Client: The target is a bacterial mRNA interferase, an RNA-cleaving enzyme.

Its sequence: MMRRGDIHAVDLDPGRGSEANKRRPAIIVSNDAANATAARLGRGVLTVVPVTSNIDRVYPFQVLLPAAVTGLARDSKAQAEQVRSIAVERVGERLGVVPNAIMLEVADALRLHLGL

The starting nanobody, numbered sequentially along its chain: EVQLVESGGGLVQAGGSLRLSCVASGITFYFWSMAWYRQPPGNERDWVATIFRRATLYADSVKGRFTVSRDNAKNTLYLQMNSLEPEDTATYYCWDAVANIWGQGTLVTVSS

Predicted complex (target, then binder):
């Protein structure tokens, strides 16, 4: 249902300043045991990485998401610096999936940004 | 500042091969965040391939026919294009996604 690597529409409002906001695609990055529990209970949180179609620059803590391999409508990028917890109720329809090879890049971007 | 210069384009018969080069110059060069795009005449720029740290991914339309490689000593990214088809006719660009720098493009024309 909601699995790590899936791309869902999520409601990120309200946001402040430079935070990602609005309803936009996001990659589920929380582990599937946690995802399944939140889905079963109908409450709890998931961890997501927001996605934007603004690819004017893709920083080392961001990852290019080509539309052709993800199912997104436009070439996009994952913004690991915008990683956040969201309530499961904010998760909408599935828009696509990130191939495993790109999910490794997302993991590297998170490690880089979080100093791990 | 990074500059990218593509070369190797030209006219080729269907079924033929070409190798494109993208030479990077400047103080920063990171192969694993670079991509090839192409713009067919009268159309938008289409993704062709991206070289990531652990893998290279290709558009379905070119998979098996195109291969990206690199030569770190020469700061050069290559696109080997085999079994070319008229639908591959386009201006090909390399892109450094970290620096947000595009090359000027090199025209590939595939005749039937």
């Amino acid at each position: 249902m909601m699995r790590r690597g899936d791309i869902h529409a999520v409601d990120l409002d309200p946001g402040r300043g430079s935070e990602a906001n609005k309803r936009r695609p996001a990659i589920i990055v929380s582990n599937d045991a946690a995802n399944a529990t939140a889905a079963r209970l109908g409450r709890g949180v998931l961890t997501v990485v927001p996605v934007t179609s603004n690819i004017d620059r893709v920083y080392p803590f961001q990852v290019l998401l080509p539309a052709a391999v993800t199912g997104l409508a436009r070439d996009s990028k994952a913004q690991a610096e915008q990683v956040r917890s969201i309530a499961v109720e904010r998760v909408g329809e599935r828009l696509g999936v990130v191939p495993n090879a790109i999910m490794l890049e997302v993991a590297d971007a998170l490690r880089l940004h979080l100093g791990l | 500042e990074v500059q990218l210069v593509e070369s190797g384009g030209g006219l080729v018969q269907a079924g033929g091969s070409l190798r494109l080069s993208c030479v990077a110059s400047g103080i920063t060069f990171y192969f694993w965040s670079m991509a090839w795009y192409r713009q067919p005449p009268g159309n938008e720029r289409d993704w062709v391939a991206t070289i990531f740290r652990r893998a290279t991914l290709y558009a379905d339309s070119v998979k098996g026919r195109f291969t990206v490689s690199r030569d770190n000593a020469k700061n050069t990214l290559y696109l080997q294009m085999n079994s070319l088809e008229p639908e591959d006719t386009a201006t090909y660009y390399c892109w450094d996604a970290v620096a947000n720098i595009w090359g000027q493009g090199t025209l590939v024309t595939v005749s039937s």

Where is the site?

Consultant: It spans a target helix bearing Ile102 and acidic Glu105 and Asp108, a hydrophobic strand around Leu64, and neighboring loops. Every structure and effect here is computed rather than measured. Each mutant is compared with the template, the best design so far.

Client: What do Arg53Trp and Arg54Lys do in the binder's CDR2?

Consultant: The modelled interface deteriorates sharply. Both arginines make backbone hydrogen bonds to target Glu105, and Arg54 also touches Leu104 and forms a salt bridge with Asp108. The mutant cannot be placed reliably, and this pair alone cannot apportion blame.

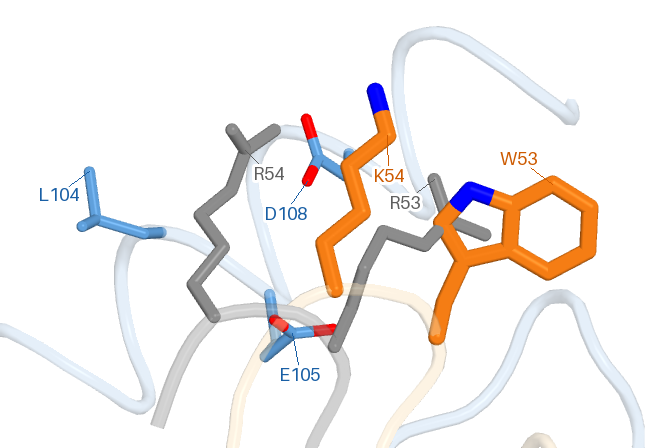
Arg53Trp and Arg54Lys near target Leu104, Glu105 and Asp108, with old side chains gray, new ones orange and target residues blue. These views use one predicted model apiece and draw its polar contacts as dashes; the text follows the consensus of the predictions, so the two can differ.

Client: And Val98Glu with Ala99Arg, in CDR3?

Consultant: Predicted affinity increases, making this the template. Glu98 keeps the backbone hydrogen bond to target Arg57 and adds packing against Pro60. Arg99 grazes target Arg57, where alanine had no lasting contact. Either change could be responsible.

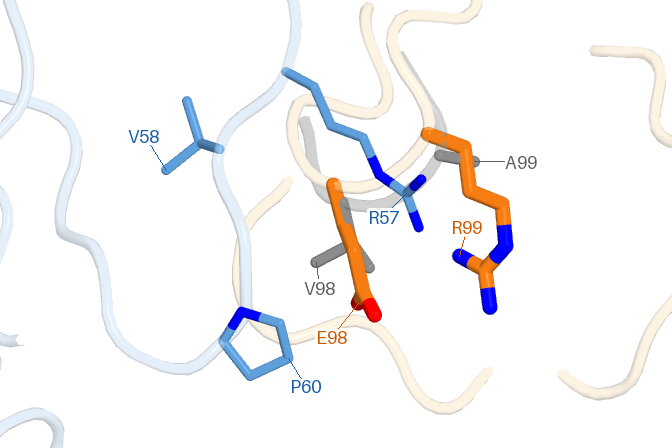
Val98Glu and Ala99Arg beside target Arg57, Val58 and Pro60.

Client: What about Arg53Gln with Arg99Tyr?

Consultant: That is a poorer predicted binder. In this template Arg53 forms a salt bridge with target Glu105, while neutral glutamine retains only the backbone bond. Tyr99 brushes target Asp56 instead of Arg57. Losing either positive charge may matter.

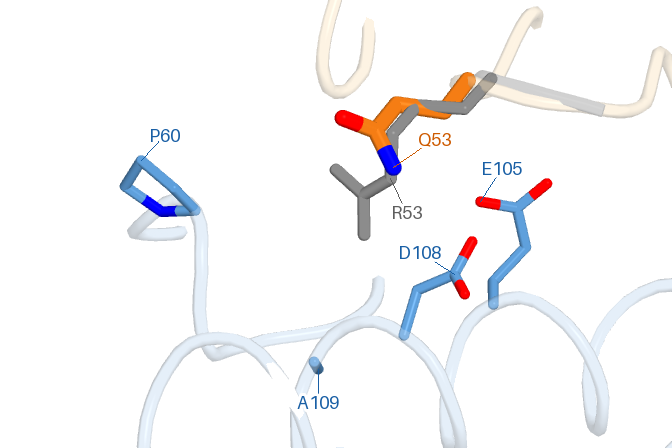
Arg53Gln near target Glu105 and Asp108.

Client: And Arg53Trp alone?

Consultant: It underperforms badly in silico. Arginine's salt bridge and backbone bond to target Glu105 give way to an uncertain binding arrangement. A bulky, uncharged ring probably suits this acidic patch poorly.

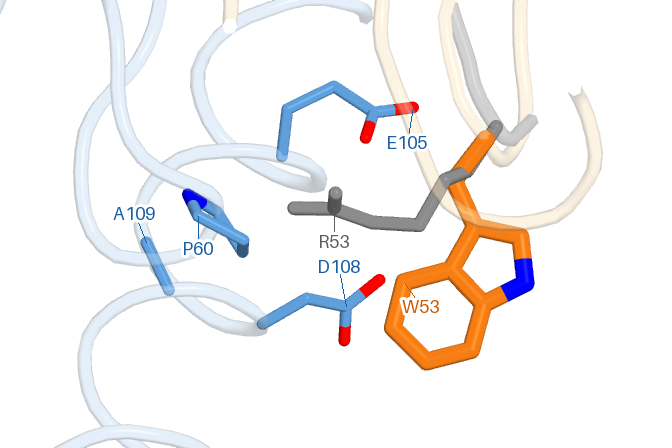
Arg53Trp near target Glu105 and Asp108.

Client: How does Arg53Lys fare?

Consultant: Predicted affinity is essentially unchanged, so arginine stays. Lysine only skims target Glu105, without either bond, suggesting that positive charge matters more here than a particular contact.

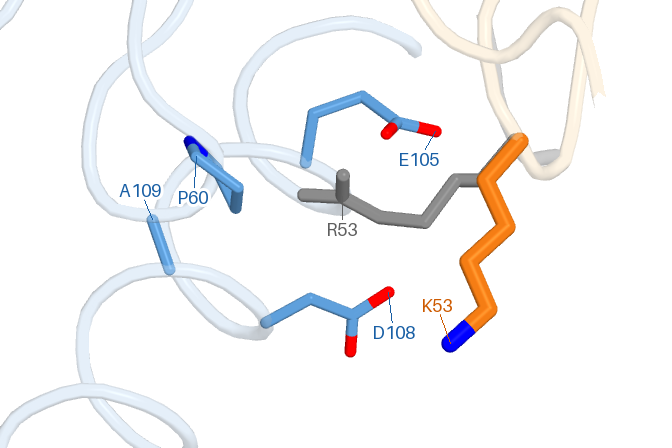
Arg53Lys near target Glu105 and Asp108.

Client: What does Asn100Met do in CDR3?

Consultant: It is expected to hurt greatly. The binder's asparagine lies against target Asp56 and Arg57 and hydrogen-bonds to the Asp56 backbone. Methionine's side chain cannot donate that bond, which may be why no dependable pose emerges.

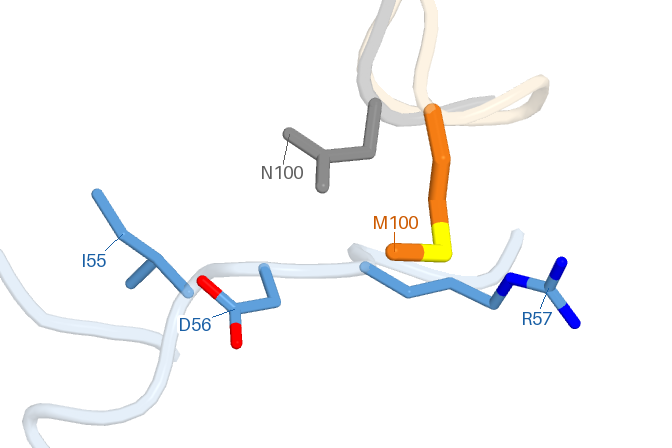
Asn100Met beside target Ile55, Asp56 and Arg57.

Client: And Phe52Gly, in CDR2?

Consultant: Predicted affinity decreases. Phenylalanine rests against target Ile102 and Glu105, whereas glycine hardly reaches Glu105, and binder Arg53 loses its salt bridge. Removing the ring probably leaves a gap against the helix.

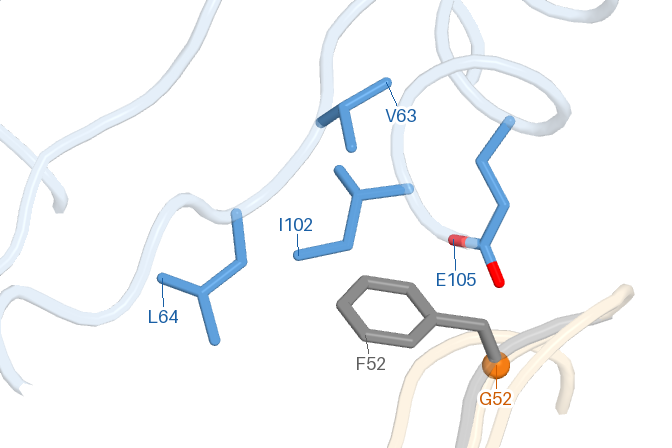
Phe52Gly among target Val63, Leu64, Ile102 and Glu105.

Client: What about Phe52Tyr?

Consultant: The modelled interface improves, and this becomes the template. Tyrosine keeps the helix contacts, adds packing against target Val63 and Leu64, and hydrogen-bonds to the Leu64 backbone. Its hydroxyl appears to anchor the ring to the strand, outweighing the loss of binder Arg53's salt bridge.

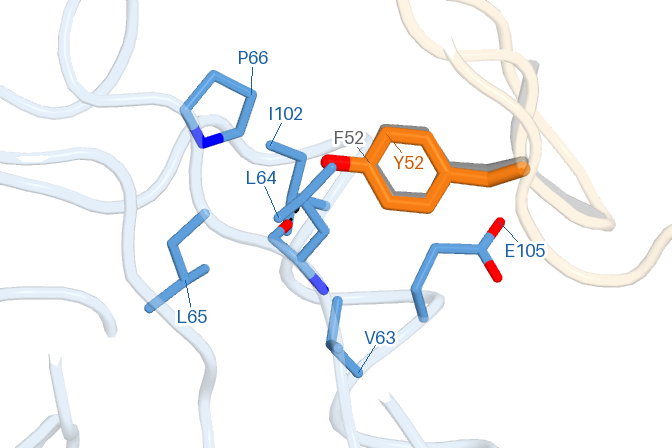
Phe52Tyr among target Val63, Leu64, Ile102 and Glu105.

Client: What happens with Tyr30Asn and Trp32Phe, in CDR1?

Consultant: The pair outperforms the template in silico and is carried forward. Neither position holds a steady target contact before or after. Binder Asn100 gains packing against target Arg57, but the contacts offer no direct explanation.

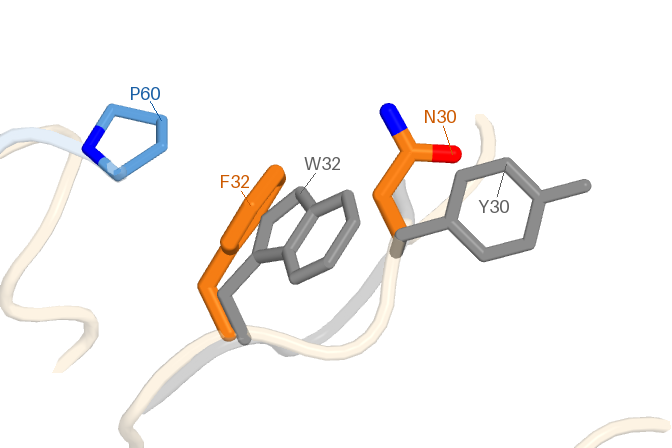
Tyr30Asn and Trp32Phe with target Pro60.

Client: And Arg53Asp with Leu57Phe, in CDR2?

Consultant: Predicted affinity decreases steeply. In the template, binder Arg53 lightly touches target Glu105, and binder Leu57 sits against target Pro99 and Ile102; the mutant has no trustworthy placement. Aspartate may be repelled by the acidic helix, phenylalanine may crowd it, or both.

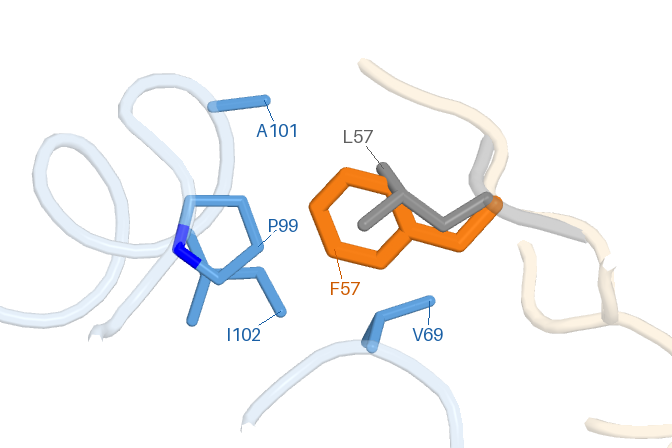
Leu57Phe, laid onto the earlier design's pose, near target Val69, Pro99 and Ile102.

Client: How about Tyr52Leu?

Consultant: The modelled interface deteriorates. Of tyrosine's partners, leucine keeps only target Glu105, giving up Ile102, the strand packing and the hydrogen bond. Binder Thr50 also loses target Leu64. Hydrophobicity alone seems insufficient to span helix and strand.

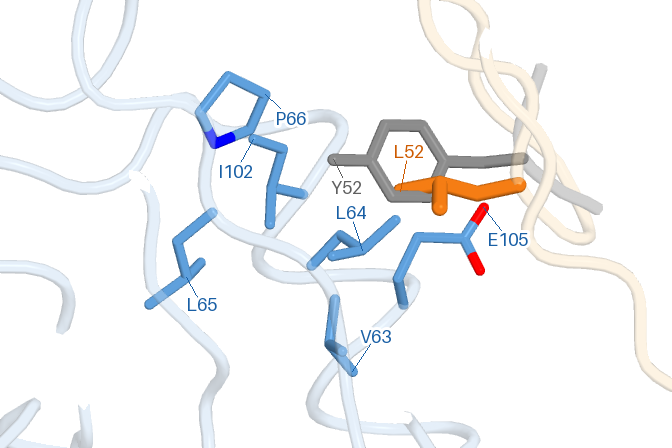
Tyr52Leu among target Val63, Leu64, Ile102 and Glu105.

Client: And Phe32Leu with Leu57Tyr?

Consultant: This is a far poorer predicted binder. Leu32 newly grazes target Pro60, while Tyr57 retains target Pro99 and Ile102 and adds packing with Ala101 and a hydrogen bond to its backbone. The contacts do not explain the decline: more touching need not mean a better design.

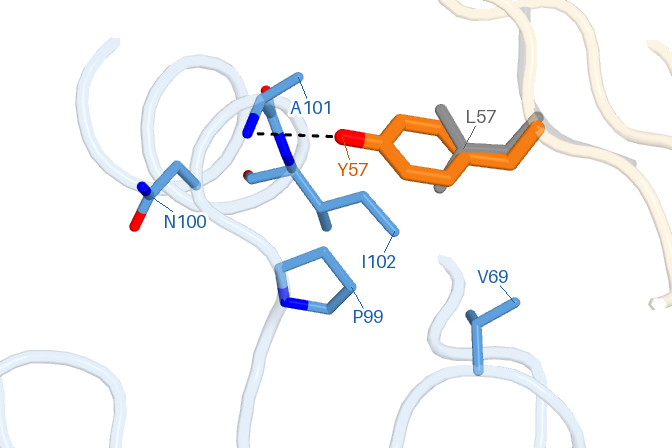
Leu57Tyr near target Pro99, Ala101 and Ile102.

Client: What does Phe31Asp do in CDR1?

Consultant: It performs about the same in silico and is not kept. Neither side chain steadily engages the target, which may explain why such different chemistry is tolerated.

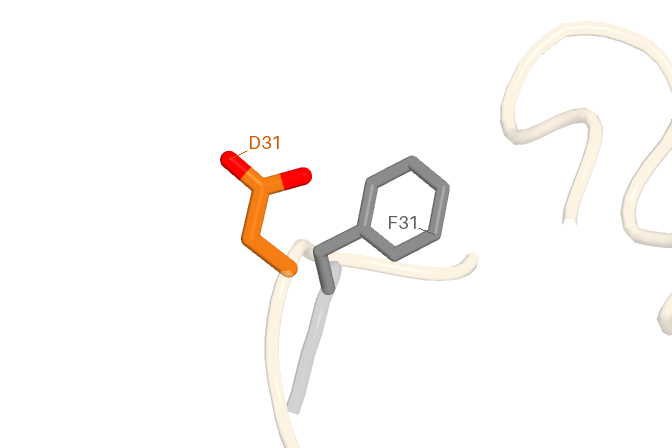
Phe31Asp, with no target residue close enough to draw.

Client: And Ala97Ser with Glu98Asp, in CDR3?

Consultant: Predicted affinity holds roughly level, so the template stands. Ser97 preserves the packing and backbone pairing with target Val58. Asp98 preserves the contacts with target Arg57 and Pro60 and adds a salt bridge to Arg57, without net benefit for the pair. The shared backbone bonds may be what counts.

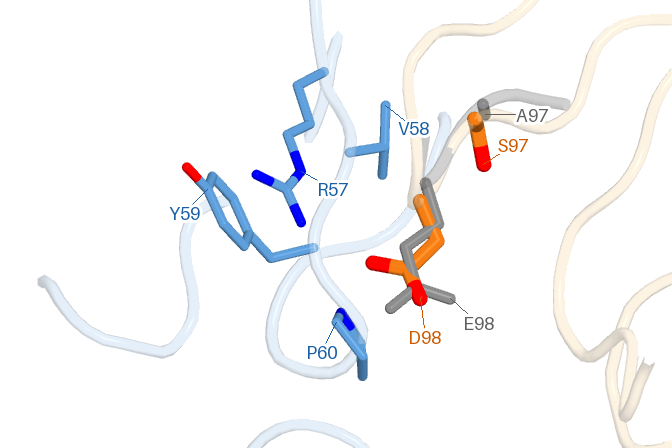
Ala97Ser and Glu98Asp beside target Arg57, Val58 and Pro60.

Client: What about Leu57Ile?

Consultant: It is a better predicted binder and becomes the template. The side chain trades target Pro99 and Ile102 for Val69, on a loop. Isoleucine branches closer to the backbone, so the gain plausibly comes from shape.

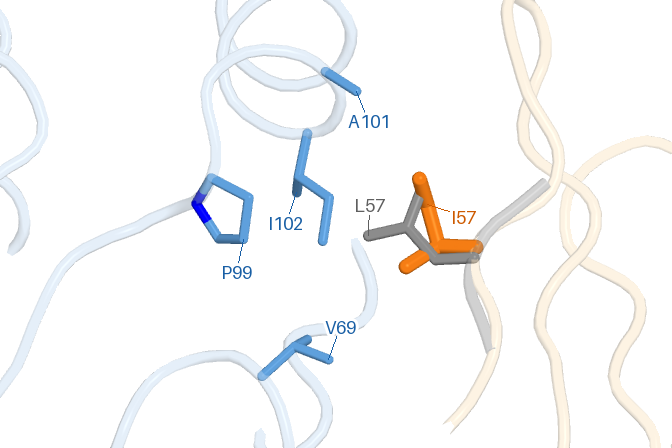
Leu57Ile near target Val69, Pro99 and Ile102.

Client: And Arg53Ser with Ile57Leu?

Consultant: Together they are expected to hurt. Serine keeps the backbone bond to target Glu105 and adds a side-chain hydrogen bond to it, while leucine returns from target Val69 to Pro99 and Ile102. That reversal could account for the decline, so serine's own effect is unclear.

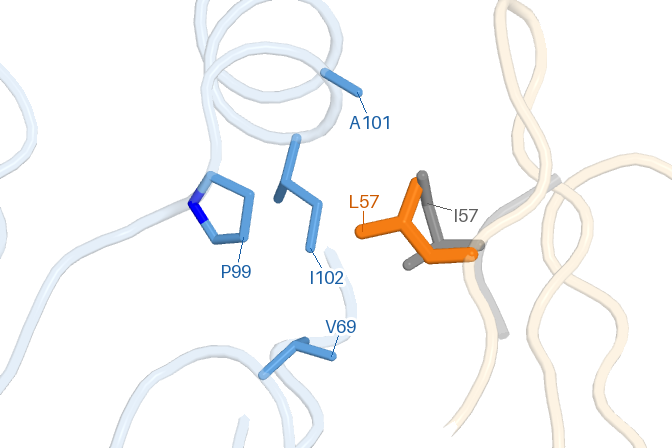
Ile57Leu near target Val69, Pro99 and Ile102.

Client: Which design comes out best overall?

Consultant: The one carrying Tyr30Asn, Trp32Phe, Phe52Tyr, Leu57Ile, Val98Glu and Ala99Arg. It is a far better predicted binder than the start, with a confidently modelled interface.

Its sequence: EVQLVESGGGLVQAGGSLRLSCVASGITFNFFSMAWYRQPPGNERDWVATIYRRATIYADSVKGRFTVSRDNAKNTLYLQMNSLEPEDTATYYCWDAERNIWGQGTLVTVSS

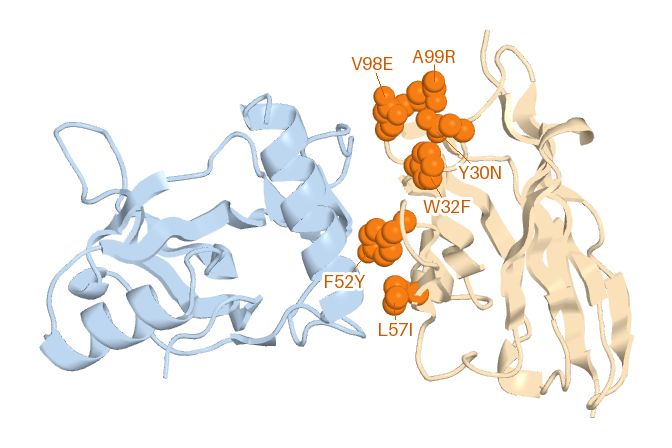
The final complex, with the target pale blue, the binder pale orange and side chains that differ from the start as orange spheres.

Client: So what does this target want from a binder?

Consultant: In CDR2, the predictions favor Tyr52, whose ring and hydroxyl link the target's helix and strand, and a compact, branched Ile57 against target Val69. They favor arginine or lysine at binder position 53, near target Glu105. Binder Arg54 pairs with target Asp108, though it is never changed alone.

In CDR3, they favor residues at 97 and 98 that preserve backbone bonds to target Val58 and Arg57, and a polar Asn100 bonding to the target's Asp56 backbone. Binder Tyr37 bonds to target Asp75, Trp47 covers the loop around target Pro66, and Thr50 and Trp95 meet target Leu64, although alternatives there are untested.

The predictions argue against tryptophan at binder position 53, methionine at 100 and removing the ring at 52. Aspartate at 53 and aromatic rings at 57 also look risky, though each appears only alongside another change.